Engineer: A binder has to displace water from its target's polar groups and repay that cost with hydrogen bonds and close packing. How can a 69-residue minibinder do that on a fimbrial-type adhesion domain-containing protein from Serratia?

The target sequence: MKVKNLFAVLFLTTFAFSSAAMAEGSGRMTVSGSIIKTQTSCAIAPESIDQTVTLGQVADAALLENNGSGKSVPQHFNIRLEDCEVSGGNSVTVTFVGVEGKEGRLGITGTASGASVALADGSGNVLELGKPSKSISLQNGNNTLPFTVYLQGDGVPGNIQAGDYQAAAGFMLNFQ

The starting binder: MKLRAKVRVFPSISGDPDKVLIIYLYDDGQFAAVEAPAEEADRVIERYRDNPPEDADKGNVGYLEISSN

Co-folded model of the target and the binder:
């Protein structure tokens, strides 16, 4: 069934939405910015589509540092892309979405409290939920998009409680 | 024959509090993302849970769990 309300397609048509300025009533179109000459298309490797990162138990002492804004040791994860065909456009951004905790970090559930999950790119830049990453260059074939994840205290030492925790993020790729 | 999807719901990319982003991961590796009004999320989830959209794509979305265990 062809489904007109596919948001994956609508999300891709959001890229084409910039050309919706073409919908001006006179039939004249004002083009601003660059015209995308080619597309880069990749497949997300199966192991990257639905992965789990275990941060382990984090000592409350680590989170209590820096007036309750202390960080756990970062863990690395990757989003691996396969079968990339780079034709003129050769980069990707990644946007993470999820229930917000503190300052654009992921909120946690479970018995632990007073902390949230931070995501960072391969250069250590913290990624805020809902905001695209910096562009990551792609090559033909396989590409690896590196990230780190860690727990960070929310800045209120009295709220920090040890316990189990869980968080989830969706991610979306935008090929440029 | 039908494909089952693992479904996760997230806040809208646009930040609109009245919308949600629904991500489907199907058993054959296909995936889809749909933005829907928050009030209609359950209906939209069930519409595509077993029947991936024709234009489902392998390259655009996924999700990540982070845990203590």
């Amino acid at each position: 069934m062809k489904v007109k309300n596919l948001f994956a397609v609508l999300f891709l048509t959001t890229f084409a939405f910039s050309s919706a300025a073409m919908a001006e009533g006179s039939g004249r179109m004002t083009v601003s910015g660059s015209i995308i000459k080619t597309q880069t298309s990749c497949a997300i490797a199966p192991e990257s589509i639905d992965q789990t990162v275990t941060l382990g138990q984090v000592a409350d002492a680590a989170l209590l540092e820096n007036n309750g804004s202390g960080k756990s040791v970062p863990q690395h994860f990757n989003i691996r892309l396969e079968d990339c065909e780079v034709s003129g456009g050769n980069s990707v951004t990644v946007t993470f979405v999820g229930v917000e905790g503190k300052e654009g970090r992921l909120g946690i559930t479970g018995t632990a409290s007073g902390a949230s999950v931070a995501l960072a790119d391969g250069s250590g830049n913290v990624l805020e939920l809902g905001k695209p990453s910096k562009s990551i260059s792609l090559q033909n074939g396989n590409n690896t998009l590196p990230f780190t994840v860690y727990l960070q205290g929310d800045g209120v030492p009295g709220n920090i409680q040890a316990g189990d925790y869980q968080a989830a993020a969706g991610f979306m790729l935008n090929f440029q | 024959m039908k494909l089952r999807a693992k479904v996760r719901v997230f806040p809208s990319i646009s930040g609109d509090p009245d919308k949600v982003l629904i991500i489907y991961l199907y058993d054959d590796g296909q995936f889809a993302a749909v933005e829907a009004p928050a009030e209609e999320a359950d209906r939209v989830i069930e519409r595509y849970r077993d029947n991936p959209p024709e234009d489902a794509d392998k390259g655009n979305v996924g999700y990540l769990e982070i845990s203590s265990n």

Analyst: Structures and outcomes here are all model predictions, and experiments might disagree. The starting binder, our first baseline, has no reliably placed complex.

Engineer: Evaluate the predicted effect on affinity of the binder substitutions R8A, A33K and S68Y.

Analyst: None is discernible. With changes in strands 1 and 3 and the C-terminal loop, the binder's placement remains uncertain.

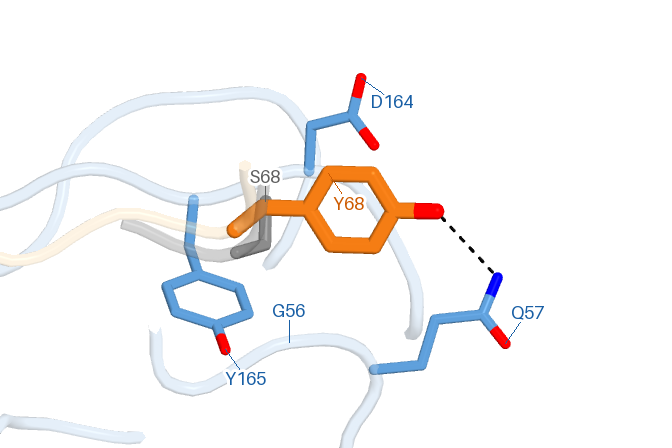
S68Y near target G56, Q57, D164 and Y165, with the old side chain gray, the new one orange and target residues blue. In every panel, a dashed line is a polar contact in that particular model; the text counts only contacts that most of the models share.

Engineer: Does the variant with L64E and S67T hold on more tightly in the model?

Analyst: Seemingly not; its grip loosens. Strand 4 trades a hydrophobic side chain for a charge and gains a branched one, but no trustworthy contacts explain the drop.

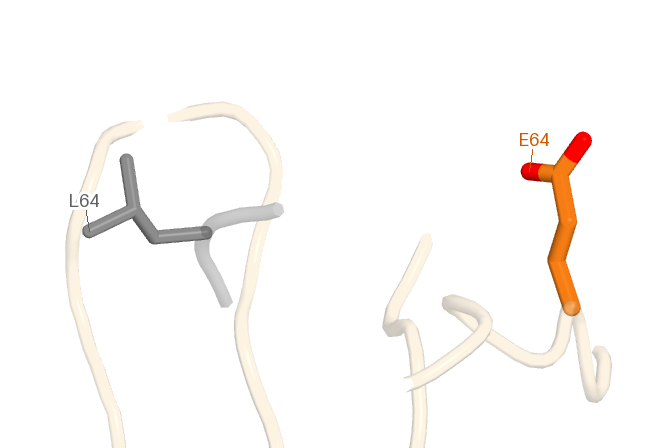
L64E, with the old binder overlaid on the new pose and no target residue close enough to draw.

Engineer: Is predicted binding diminished with P11H and G62Y?

Analyst: Yes, diminished. Strands 1 and 4 each gain a bulky ring, though without a settled pose the cause is unclear.

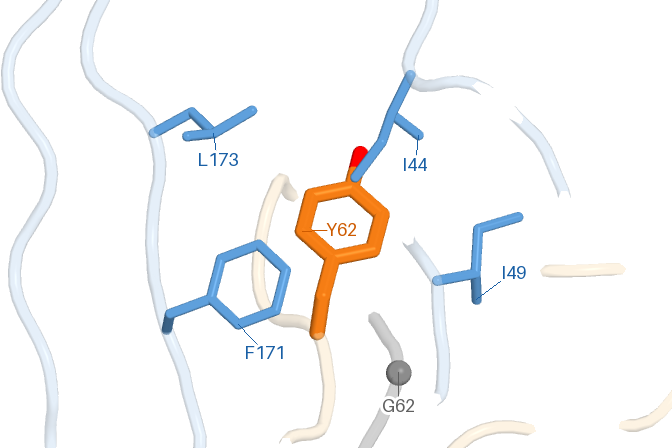
G62Y near target I44, I49, F171 and L173.

Engineer: In what direction, if any, would L64A move predicted binding?

Analyst: It stays put. Trimming this strand 4 side chain leaves the docking unresolved, so it says little about what the position needs.

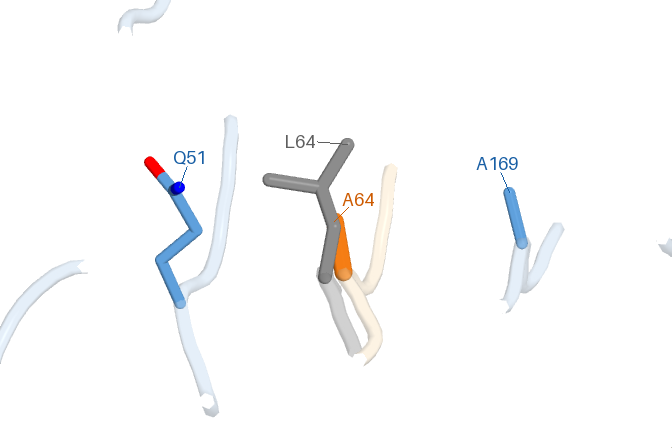
L64A near target Q51 and A169, with the old binder overlaid on the new pose.

Engineer: Could E35T with R47W weaken the modelled interaction?

Analyst: Unlikely; it should stay similar. Removing charges from strand 3 and helix 1 yields no dependable interface.

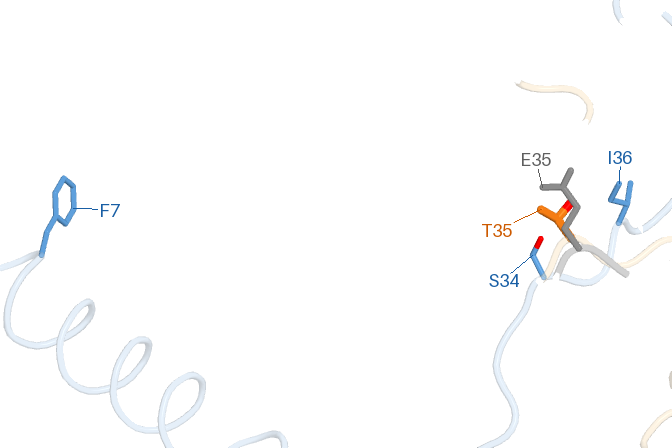
E35T near target F7, S34 and I36.

Engineer: Do K6G and F10Y compromise recognition of the target?

Analyst: No, predicted recognition is unaffected. Strand 1 loses a charge and gains a hydroxyl, and placement stays doubtful. The starting binder is still the baseline.

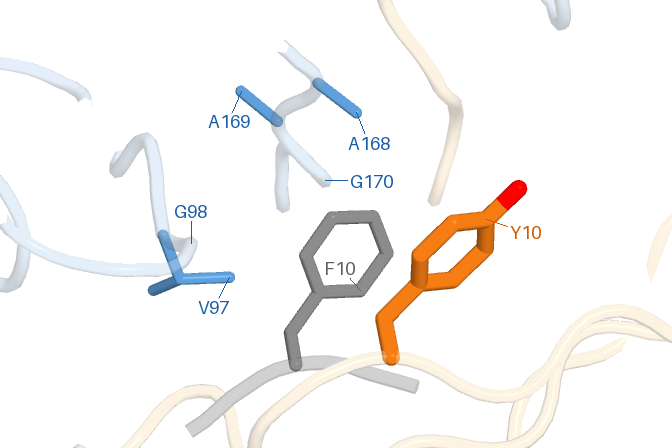
F10Y near target V97, G98, A168, A169 and G170.

Engineer: Evaluate the effect of Y63M on predicted affinity.

Analyst: It increases, and this variant becomes the baseline. A credible pose emerges, with M63 in strand 4 forming backbone hydrogen bonds to target I49 and Q51 and resting against target D50. Tyrosine has the same backbone groups, so the inference is that slimmer, flexible methionine lets the strand approach closely enough to pair.

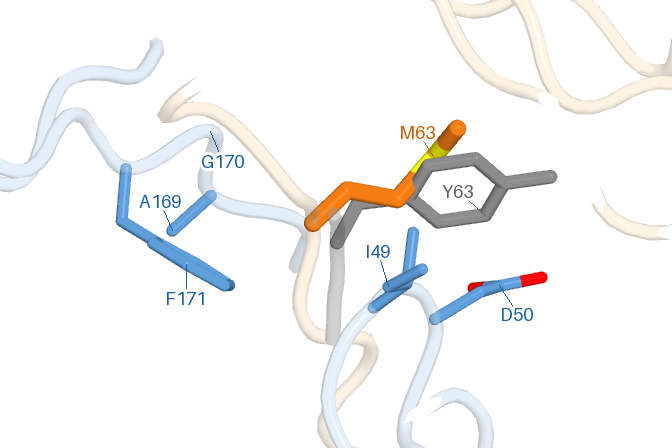
Y63M near target I49, D50, A169, G170 and F171, with the old binder overlaid on the new pose.

Engineer: Does the variant with F31Q, E40Y and V61Y hold on more tightly in the model?

Analyst: Seemingly yes, by a wide margin, and all three carry forward. In strand 4, Y61 lies against target M172 as valine did, perhaps covering it better. Q31 in strand 3 only grazes target I44 and I49, whereas phenylalanine packed against I49. Position 40 in helix 1 loses contact with target S32.

Elsewhere, binder P11 and I23 reach target V99 and G170, while binder A33 and V34 release target I36 and I35. No single substitution can take the credit.

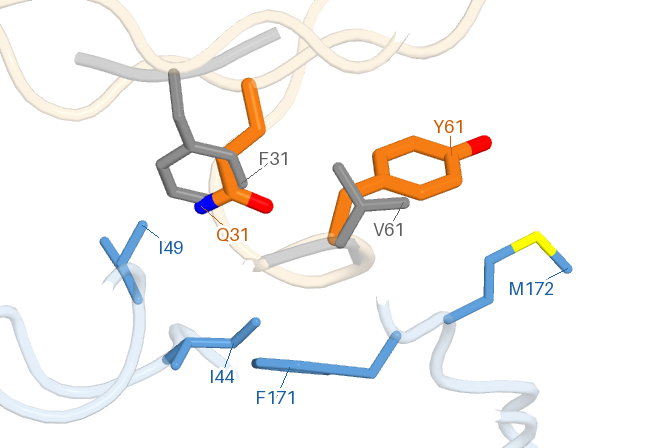
V61Y and F31Q near target I44, I49, F171 and M172.

Engineer: Is predicted binding diminished in the S68H variant?

Analyst: Yes, greatly. This loop position keeps its backbone bonds to target G56 and Y165, and histidine also leans on target Q57 and D164. But serine's additional hydrogen bond to the Y165 backbone disappears, as does binder K6's packing against target D50. A small, well-placed hydroxyl seems worth more here than extra surface.

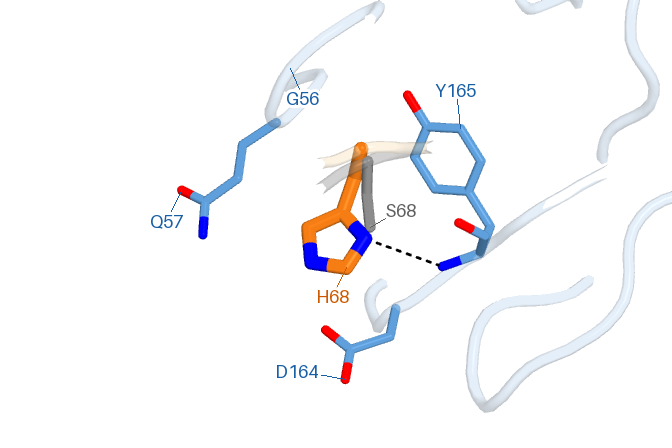
S68H near target G56, Q57, D164 and Y165.

Engineer: In what direction, if any, would K6F move predicted binding?

Analyst: Sharply downward. K6 in strand 1 packs against target D50 and forms a salt bridge with it. Phenylalanine merely brushes that acid, the pose shifts, and binder I23 leaves target G170. The charge pair probably helps position the binder.

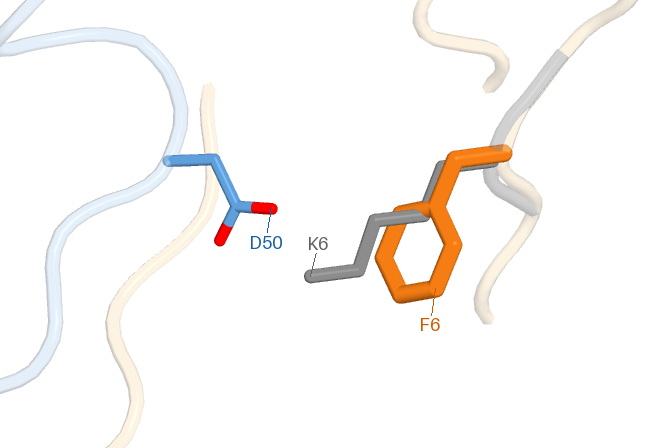
K6F near target D50, with the old binder overlaid on the new pose.

Engineer: Could G59D, Y61F and N69G weaken the modelled interaction?

Analyst: Yes, they likely weaken it. In a loop, D59 presses against target T40, C42 and A43, where glycine made only glancing contacts. F61 keeps target M172 and adds I36, while position 69 still just skims target T54. Binder A33 regains target I36, but binder E65 loses its packing on target T52.

Aspartate may be costly in these uncharged surroundings, although the contacts cannot separate the three effects.

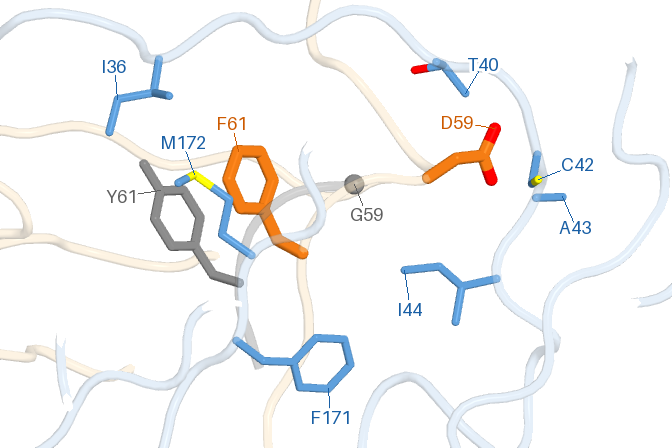
G59D and Y61F near target I36, T40, C42, A43, I44, F171 and M172.

Engineer: Do L21M, Y61L and M63R compromise recognition?

Analyst: Yes, predicted recognition is severely compromised, and the pose becomes unreliable. In the baseline, L21 in strand 2 lightly touches target V97, Y61 covers target M172, and M63 pairs with target I49 and Q51. A long, charged arginine might disrupt that pairing, but the other substitutions could also contribute.

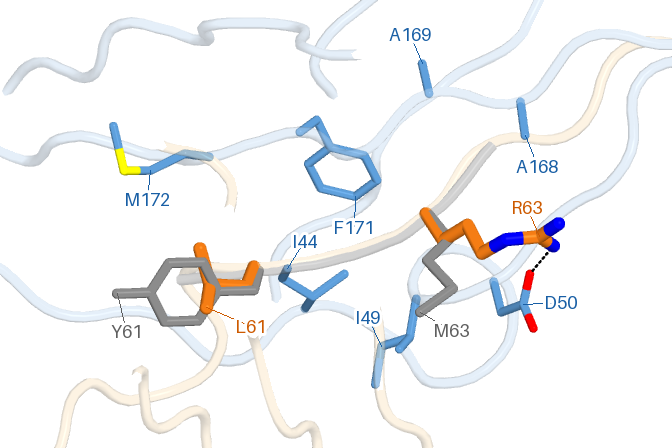
M63R and Y61L near target I44, I49, D50, A168, A169, F171 and M172.

Engineer: Evaluate the effect of E65S on predicted affinity.

Analyst: There is no discernible effect, so the baseline keeps E65. Serine preserves strand 4's backbone bonds to target Q51 and V53 and its packing against T52, while binder M63 picks up contact with target D50. This position appears to work mainly through its backbone, with little need for the charge.

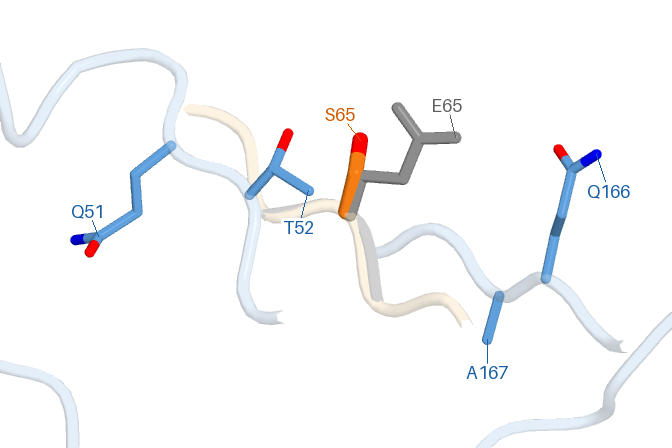
E65S near target Q51, T52, Q166 and A167.

Engineer: Does the variant with N60L, Y61H and L64A hold on more tightly in the model?

Analyst: Seemingly not; its grip loosens greatly. Loop residue L60 keeps the backbone bond to target L173 and adds packing against F175, and H61 still meets target M172. A64 retains the backbone bond to target A169 but cannot reach F77 as leucine did. Binder I23 also loses target G170.

A gap beside target F77 is a plausible cause. L64A alone was neutral, but in a binder with no settled interface to lose, so its share remains uncertain.

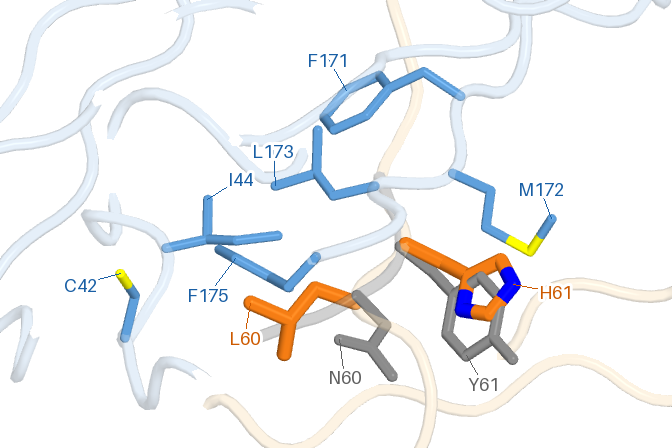
N60L and Y61H near target C42, I44, F171, M172, L173 and F175.

Engineer: Is predicted binding diminished with Y24F and G29F?

Analyst: No; it is greatly enhanced, making this the baseline. G29 in strand 3 scarcely reached target I49, whereas F29 packs against both P46 and I49 in the target's helix. Binder K58 also gains contact with target A43.

Covering that nonpolar patch is the likeliest explanation. Position 24 in strand 2 has no consistent target contact with either ring, though it could help indirectly.

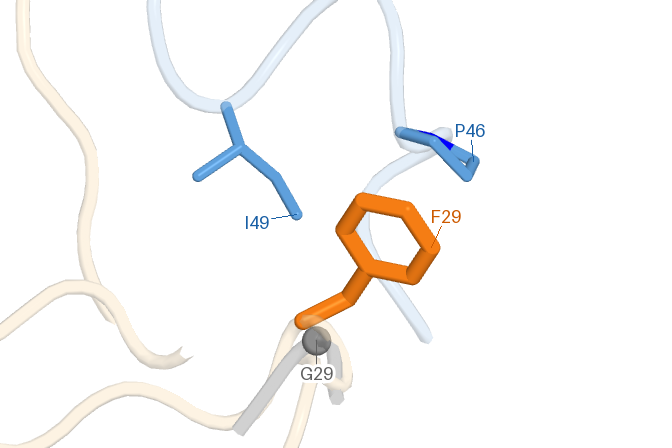
G29F near target P46 and I49, with the old binder overlaid on the new pose.

Engineer: In what direction, if any, would F10Y, G59E and S68N move predicted binding?

Analyst: Steeply downward, leaving no dependable pose. In the baseline, F10 nestles against target V97, A168, A169 and G170, G59 skims a largely nonpolar patch, and S68 hydrogen-bonds to the target Y165 backbone. Each replacement adds bulk, and positions 10 and 59 become more polar. Any of them might spoil the fit.

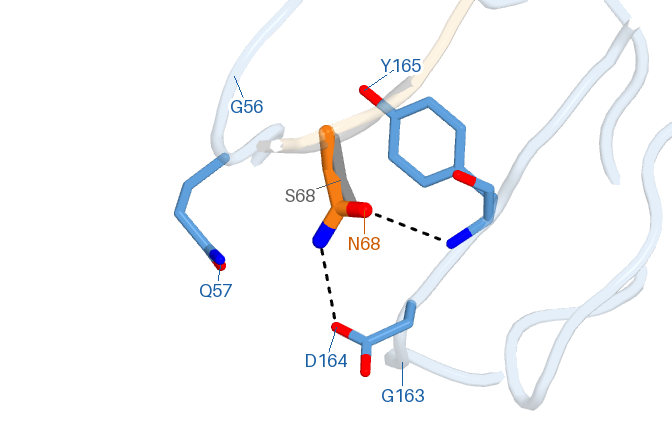
S68N near target G56, Q57, G163, D164 and Y165.

Engineer: Which design comes out best overall?

Analyst: The one carrying Y24F, G29F, F31Q, E40Y, V61Y and Y63M, which is predicted to bind far better than the start.

Its sequence: MKLRAKVRVFPSISGDPDKVLIIFLYDDFQQAAVEAPAEYADRVIERYRDNPPEDADKGNYGMLEISSN

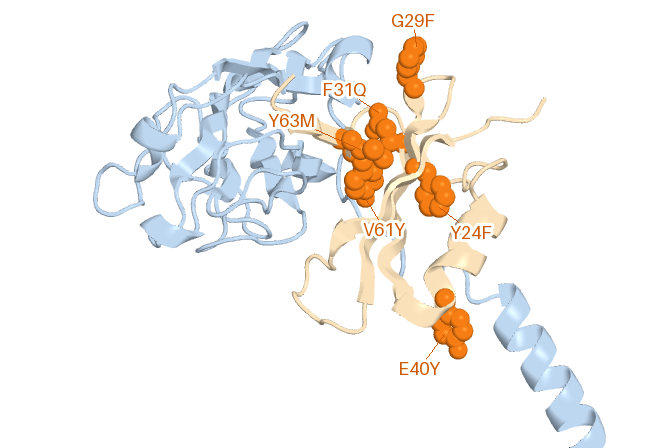
The whole final complex, with the target pale blue, the binder pale orange and side chains that differ from the start as orange spheres.

Engineer: What does this target want from a binder?

Analyst: The predictions favor a strand that pairs along both edges. Binder residues 60 to 68 make backbone bonds to target I49, Q51, V53, L55 and G56 on one side, and Y165, A167, A169, F171 and L173 on the other, much as a donated strand completes a fimbrial fold.

Along that stretch, they favor methionine at 63 and a small hydroxyl at 68, while 65 tolerates serine. Hydrophobic or aromatic side chains supply the packing: Y61 on target M172, L64 on F77, and I66 on L55, V117 and V149. Beyond the strand, binder F10 covers target V97 and A168 to G170, F29 covers target P46 and I49, and K6 and D57 form salt bridges with target D50 and K37.

The clearest things to avoid are histidine at 68 and phenylalanine in place of the charge at 6. Acids at 59, arginine at 63, replacing Y61 and shrinking L64 also look risky, though that evidence comes from combined substitutions.